The target is the NADPH-dependent FMN reductase from Paenibacillus.

Target sequence: MSNVVFIIATPNQSSRLIGVTQYIEKQLQAQGITLTTINVASLPADDLIGTRFDSPAIVAANALVEAADAVVIASPVYKASFSGILKTYLDLLPQKGLVNKIVAPVFIGGTIAHLLSIDYSLKPVLSSLGARLFVSAIYATDSQVTRSGQGDELSFSLNDELAERLDNAIQELFTELKLRAAAPAQAATNL

Starting minibinder sequence: SIEVFIVHHFSPEQIREILRRHVNKYGFSEADFKELVSIFSRAKEIYAAGSPDADEELDEFFDNA

Modelled complex:
């Protein structure tokens, strides 16, 4: 059974980014895929800032990444780039911690103008961790995600254009997961 | 930002090609492509004006685009 880990790097749990990741989660759950979530903002801040590689919380999060077939990496656009808290966690992944993972980048920003940051800020960092297989990245804008309610009543809806792009990227992810599940396990993982 | 770097170092034709490639890569619409081309064309005008504050103006422009 395929396993997908979500690395969610918004400090704001009411972020419209959550509407995007929930959409992906629902589609994957409908296919019987096991999901796990690393909420970076819930990891111990002192461990992230202090680069504590041996933190029990960090070790546990990294084990989820190691066990995953695919990694969804979701960040708001901050300062024309991905969030600073995402980088503090990525710095604590093992060397080559994304080798042999299917990677799905997800951004949300206020303007389409920062679209290039996916390829020029996030992907170089992920590639340094060994990532090679990317499904189509998603760049959402805030206007494409409608947020309603608060707390337990918080809900999101996506406009049709964004949903169509998400559906295409999710289909790519399904295709790669099926190919991975059909392949014989490598005798030695190149990590 | 990468946007400001691109405005500094690439011609309008090169910028258009970069934008087309990424729009196609990520499945954005022709309308989105036209919007991006318009944004970067305006940014080129800001750059060409040659103000001592051009980089700060470009940063503000992109954040508000």
């Amino acid at each position: 059974m395929s396993n997908v880990v979500f690395i969610i790097a918004t400090p704001n749990q009411s972020s419209r980014l959550i509407g995007v990741t929930q959409y992906i989660e629902k589609q994957l759950q409908a296919q019987g895929i096991t999901l796990t979530t690393i909420n970076v903002a819930s990891l111990p801040a002192d461990d992230l800032i202090g680069t504590r590689f041996d933190s029990p919380a960090i070790v546990a999060a990294n084990a989820l990444v190691e066990a995953a077939d695919a990694v969804v990496i979701a960040s708001p656009v901050y300062k024309a780039s991905f969030s600073g808290i995402l980088k503090t966690y990525l710095d604590l992944l093992p060397q080559k911690g994304l080798v042999n993972k299917i990677v799905a980048p997800v951004f949300i920003g206020g303007t389409i103008a920062h679209l290039l940051s996916i390829d020029y800020s996030l992907k170089p960092v992920l590639s340094s961790l060994g990532a090679r297989l990317f499904v189509s990245a998603i760049y959402a804008t805030d206007s494409q995600v409608t947020r309603s309610g608060q707390g337990d009543e918080l809900s999101f809806s996506l406009n049709d254009e964004l949903a169509e792009r998400l559906d295409n990227a999710i289909q790519e992810l399904f295709t790669e997961l099926k190919l991975r599940a059909a392949a014989p396990a490598q005798a030695a993982t190149n990590l | 930002s990468i946007e400001v770097f691109i405005v500094h170092h690439f011609s309008p034709e090169q910028i258009r090609e970069i934008l087309r490639r990424h729009v196609n890569k990520y499945g954005f619409s022709e309308a989105d492509f036209k919007e991006l081309v318009s944004i970067f064309s305006r940014a080129k005008e800001i750059y060409a004006a040659g103000s001592p504050d051009a980089d700060e103006e470009l940063d503000e422009f992109f954040d508000n685009a």

Every structure and effect described here rests on a computed prediction of the interface, not on a measurement.

## Variant 1: E3L

The binder's E3, in helix 1, lies against target A113 and H114 and hydrogen-bonds to H114. With leucine there, predicted binding is essentially unchanged, and the starting design remains the incumbent, the best so far.

L3 keeps both neighbours and reaches target L116, but cannot form the hydrogen bond. Either that bond is worth little or the added nonpolar contact makes up for it.

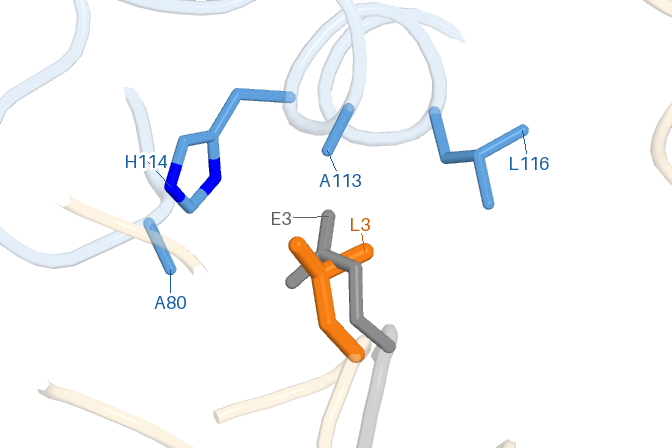
E3L beside target A113, H114 and L116, with the old side chain gray, the new one orange and target residues blue. Only one of the repeated predictions is pictured each time, with dashes for its possible hydrogen bonds; the text counts only contacts that most of the models share.

## Variant 2: L19W

In binder helix 2, L19 only grazes target L116. The swap to tryptophan is expected to reduce affinity and is dropped.

W19 rests on target L115 and L116, but binder H22 no longer lies against target D119 and Y120, and binder Y26 loses its hydrogen bond to target K123. The large ring seems to gain its contacts at its neighbours' expense.

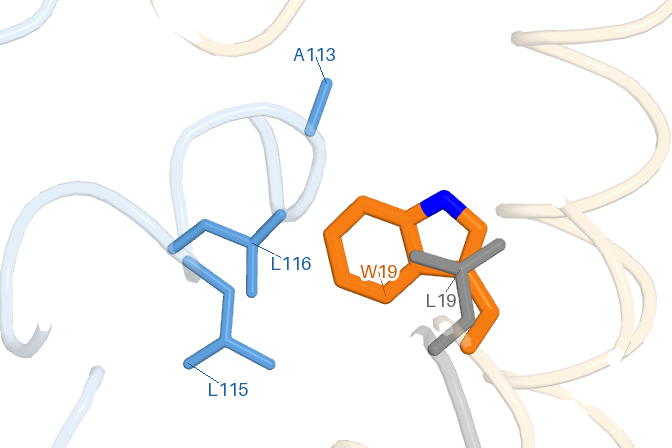
L19W with target A113, L115 and L116.

## Variant 3: I2E/D32G/L36D/F40V

Binder I2 touches target L116 and Y120. In helix 3, D32 and L36 meet target I112, while F40 brushes target A113. Predicted binding is far weaker, so the incumbent stays.

The variant cannot be placed reliably, leaving its contacts unknown. I2E and L36D would put charges against hydrophobic surface, a likely cost, and glycine may loosen the helix, but no swap can be blamed individually.

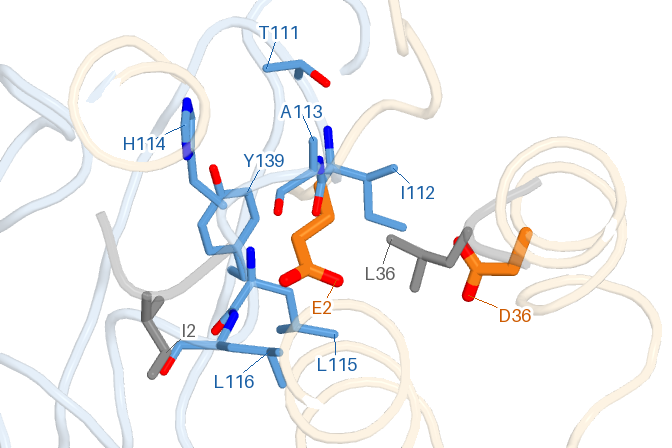
I2E and L36D laid onto the incumbent's pose, near target I112, A113, L115 and L116.

## Variant 4: F28E/D32F

F28, in the binder loop after helix 2, nestles among target I112, L115, Y139 and R165. Binder D32 touches target I112 and sits near the like-charged target E161. This pair is predicted to be very harmful and is discarded.

No dependable bound structure emerges. Glutamate might suit target R165, but burying its charge beside I112 and L115 could cost more than it gains. The bulk of F32 may also contribute.

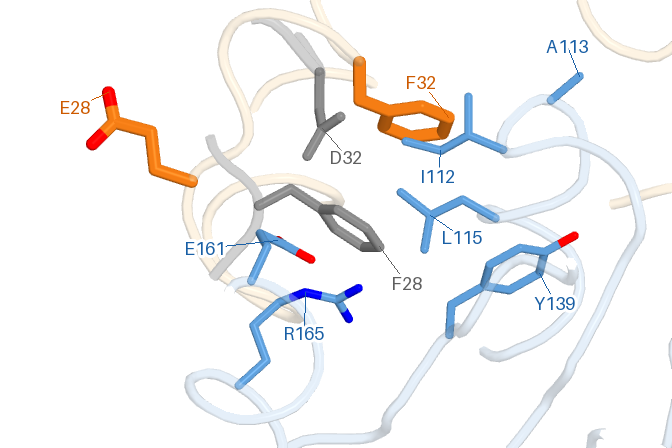
F28E/D32F laid onto the incumbent's pose, with target I112, L115, Y139, E161 and R165.

## Variant 5: E3W/H22F

Binder E3 hydrogen-bonds to target H114. H22, in helix 2, lies against target L116, D119 and Y120 and hydrogen-bonds to D119. Expected affinity falls sharply, and neither swap is kept.

The binder's placement is too uncertain to read contacts from. Variant 1 gives up the bond at position 3 without penalty, so crowding by tryptophan or the change at position 22 is a likelier cause.

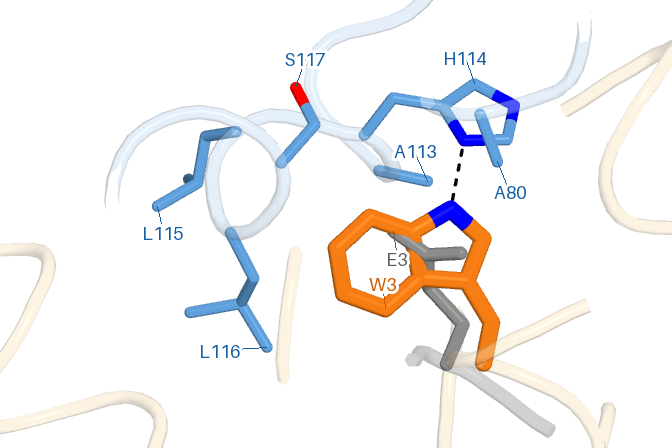
E3W near target A80, A113, H114 and L116.

## Variant 6: S1L/E3A/F28L/D63S

Binder S1 just reaches target A80, E3 and helix 4's D63 both hydrogen-bond to target H114, and F28 occupies its niche beside target Y139. Together the swaps are predicted to be harmless but no help, and the incumbent holds.

A3 and S63 make no lasting target contact, while L28 retains target I112, L115 and R165 but not Y139. Both bonds to H114 therefore look dispensable, as does the phenyl ring at position 28, although gains and losses could be cancelling.

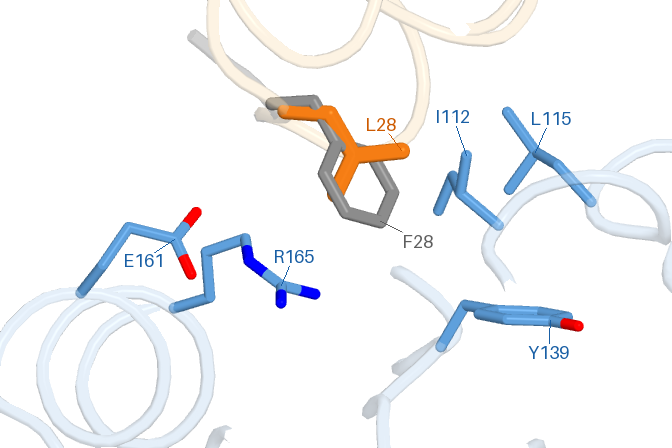
F28L among target I112, L115, Y139, E161 and R165.

## Variant 7: F28H

Here the binder's F28, which contacts target I112, L115, Y139 and R165, changes alone. Predicted binding is much stronger, and this variant becomes the incumbent.

H28 leaves I112, keeps the other three neighbours and adds a hydrogen bond to target R165. Elsewhere, among other shifts, binder Y26 gains target I118 and binder L36 gains target A113. Histidine probably suits this partly polar site because it offers both a flat ring and, when neutral, a nitrogen that can accept a hydrogen bond from arginine.

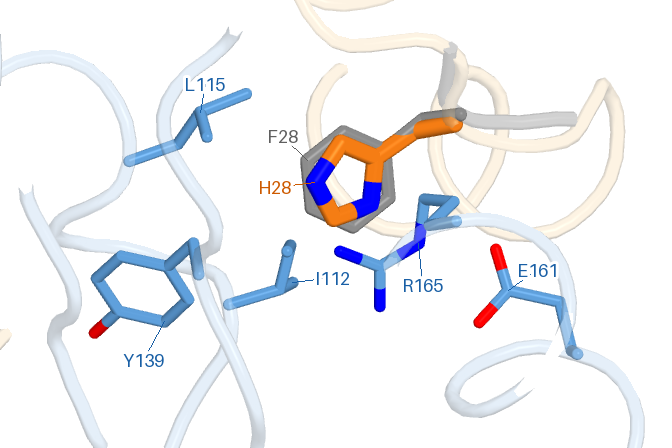
F28H among target I112, L115, Y139, E161 and R165.

## Variant 8: F5E/F10R/H22T/E35Q

Binder F5 and F10 have no consistent target partner. H22 touches target L116 and hydrogen-bonds to target D119, and E35, in helix 3, leans on target I112. The set is expected to enhance affinity, and all four swaps enter the incumbent.

T22 gives up D119 and sits against target L115 and L116, Q35 stays on I112, and E5 and R10 remain off the interface. A small branched side chain may fit the two leucines well, and polar residues may suit the binder's surface better than phenylalanines. The credit belongs to the group.

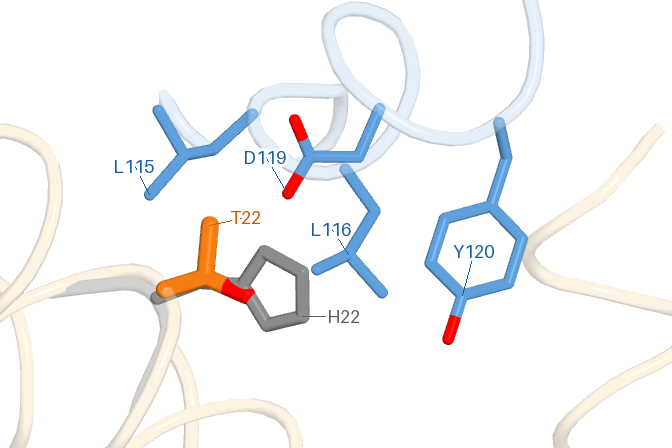
H22T with target L115, L116, D119 and Y120.

## Variant 9: S11T

S11 lies in the loop after binder helix 1, without regular target contact. Predicted binding stays level, and the swap is not adopted.

T11 does not engage the target either, so its extra methyl group presumably has nothing to act on.

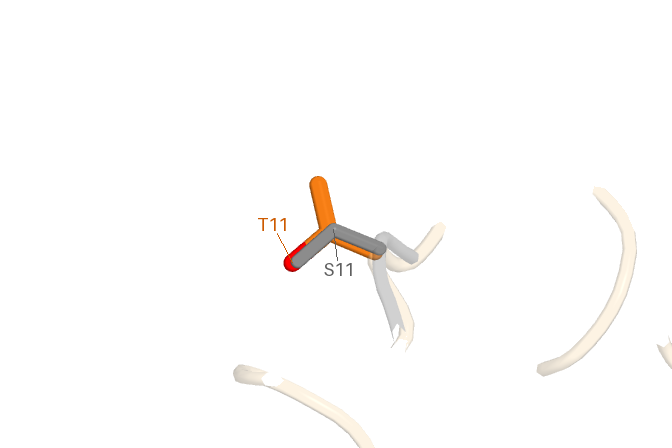
S11T, with no target residue near enough to draw.

## Variant 10: I2P/I6F/K25E/L36R

Binder I2 rests on target Y120, I6 skims target L116, K25 forms a salt bridge with target D119, and L36 covers target I112. The combination is predicted to do great harm, leaving the incumbent in place.

Without a trustworthy pose, chemistry can only suggest causes. E25 would repel D119 where lysine attracts it, R36 would bring charge to a hydrophobic contact, and proline could disturb the start of helix 1.

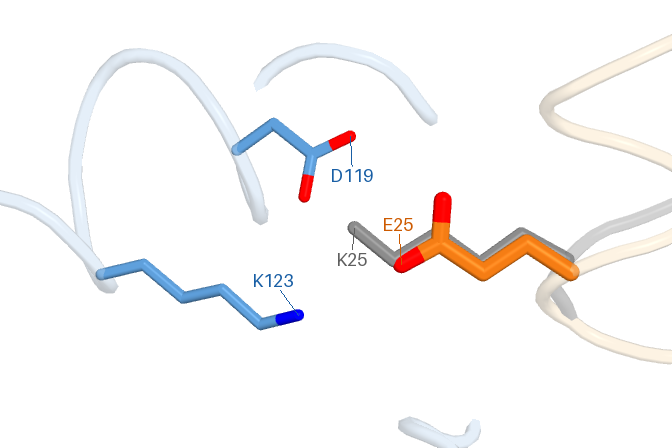
K25E beside target D119 and K123.

## Variant 11: I6L/D59N

In binder helix 1, I6 lightly touches target L116, while D59 in helix 4 has no stable target contact. These swaps are predicted to be helpful, and both are carried forward in a new incumbent.

L6 remains marginal and N59 stays off the target, though binder I2 regains target L116. Helix 1 may settle a little differently, but the contacts do not really explain the gain or say which swap supplies it.

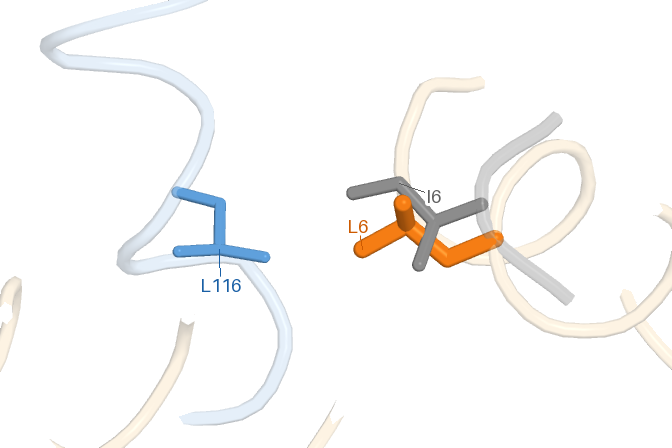
I6L next to target L116.

## Variant 12: E5Y/Q35E/P52E/A54V

Of these binder residues, only Q35 consistently meets the target, at I112. Expected affinity hardly moves, so the incumbent is retained.

E35 touches I112 just as glutamine does, and the others stay out of the interface. That contact probably uses the methylene groups that glutamate and glutamine share.

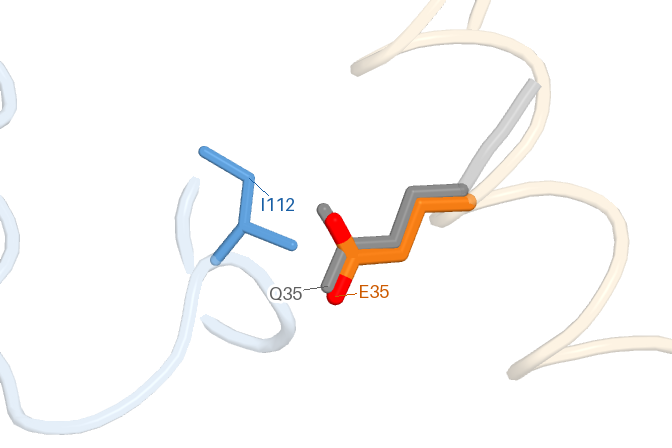
Q35E next to target I112.

## Variant 13: E3H/I39M

Binder E3 touches and hydrogen-bonds to target H114, and I39, in helix 3, sits on target A113. Predicted binding is weaker, and the pair is set aside.

H3 stays against H114 and hydrogen-bonds to the backbone of A113, while M39 spans target I112 and A113. Target H114 trades its bond with binder D63 for one with the backbone of binder F62, and binder I2 loses target L116. The new side chains may nudge the binder into a poorer fit despite their added contacts.

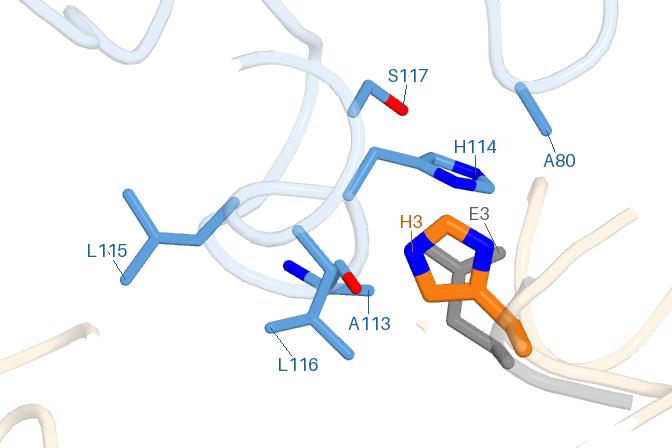
E3H near target A80, A113, H114 and L116.

## Variant 14: V23A

V23, in binder helix 2, makes only glancing contact with target L115. Trimming it to alanine is predicted to be neutral, and the incumbent keeps valine.

A23 is equally peripheral, suggesting that this position supplies little grip. A new hydrogen bond from the backbone of binder K25 to target S136 brings no evident benefit.

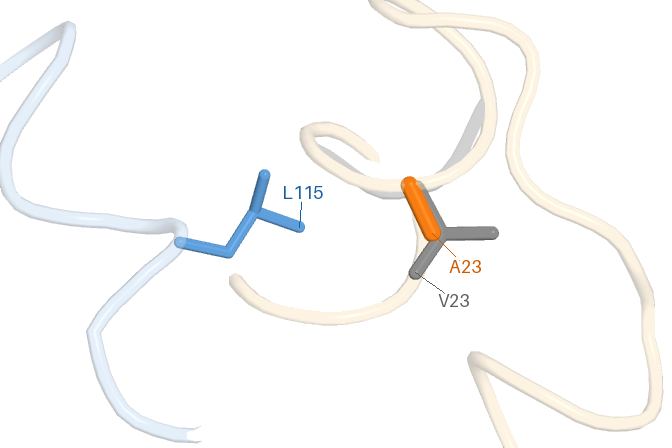
V23A next to target L115.

## Variant 15: Y26E

Y26, in binder helix 2, lies against target I118, D119 and A137 and hydrogen-bonds to target D119 and K123. Glutamate leaves predicted binding about the same and is not taken up.

E26 keeps A137, loses both hydrogen bonds and places its charge near the acidic D119. New contacts elsewhere may compensate: binder L36 reaches target L115, binder D32 meets target I112, and the backbone of binder K25 bonds to target S136. A well-connected residue need not be essential.

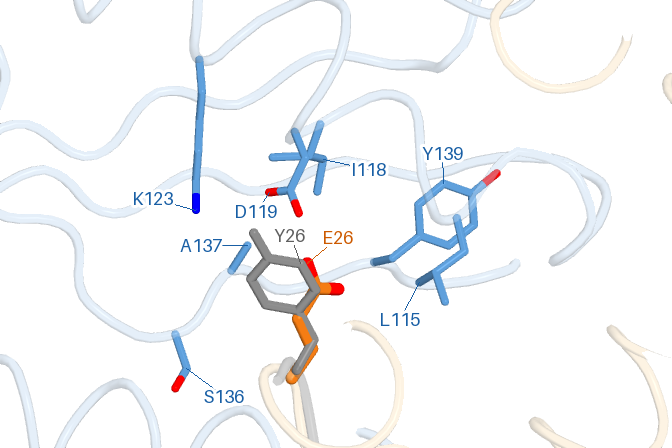
Y26E with target I118, D119, K123, S136 and A137.

## Variant 16: E3S/V23W/Y26D/D32N

Binder E3 bonds to target H114, V23 grazes target L115, Y26 bonds to target D119 and K123, and D32 lies near target E161. The swaps are expected to reduce affinity greatly, and none is retained.

No reliable complex is predicted. Since position 3 tolerates alanine and position 26 glutamate, crowding by W23 is a reasonable suspect. The shorter aspartate may behave differently from glutamate, however, and D32N is untested alone.

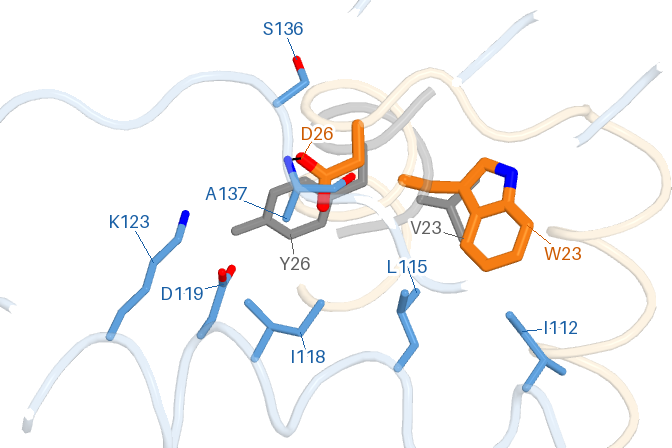
Y26D and V23W near target L115, I118, D119, K123 and A137.

## What this target wants

The best design overall is variant 11, which differs from the start by F5E/I6L/F10R/H22T/F28H/E35Q/D59N. Its predicted binding is far stronger than the starting design's, and its interface is modelled with confidence.

Final sequence: SIEVELVHHRSPEQIREILRRTVNKYGHSEADFKQLVSIFSRAKEIYAAGSPDADEELNEFFDNA

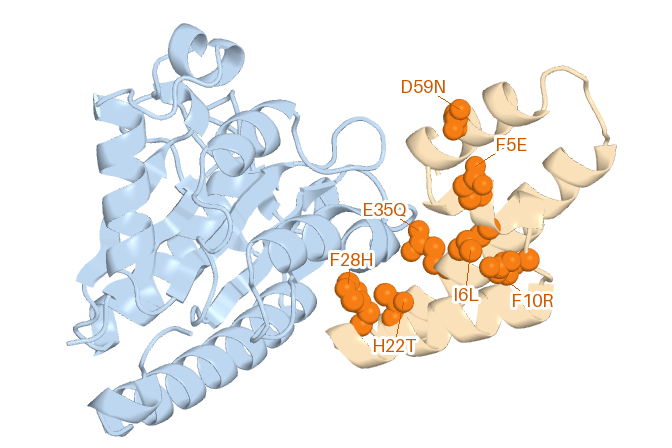
The whole final complex, with the target pale blue, the binder pale orange and side chains that differ from the start as orange spheres.

The predictions favor a binder that covers the target's hydrophobic patch with uncharged side chains of modest size. Binder I2, I18, L19 and T22 gather on target L116, with I2 also reaching target Y120 and T22 target L115. Binder Q35, L36 and I39 cover target I112 and A113.

At the edges, they favor complementary polar groups. The clearest case is histidine at binder position 28, resting on target L115 and hydrogen-bonding to target R165. Binder K25 pairs with target D119, though its value is never tested alone. The hydrogen bonds from binder E3, Y26 and D63 appear replaceable.

The predictions argue against tryptophan at binder position 19. Less certainly, because these swaps come in groups, they also disfavor charges at positions 2, 28 and 36, an acid at 25, and bulky rings at 3, 22 and 23.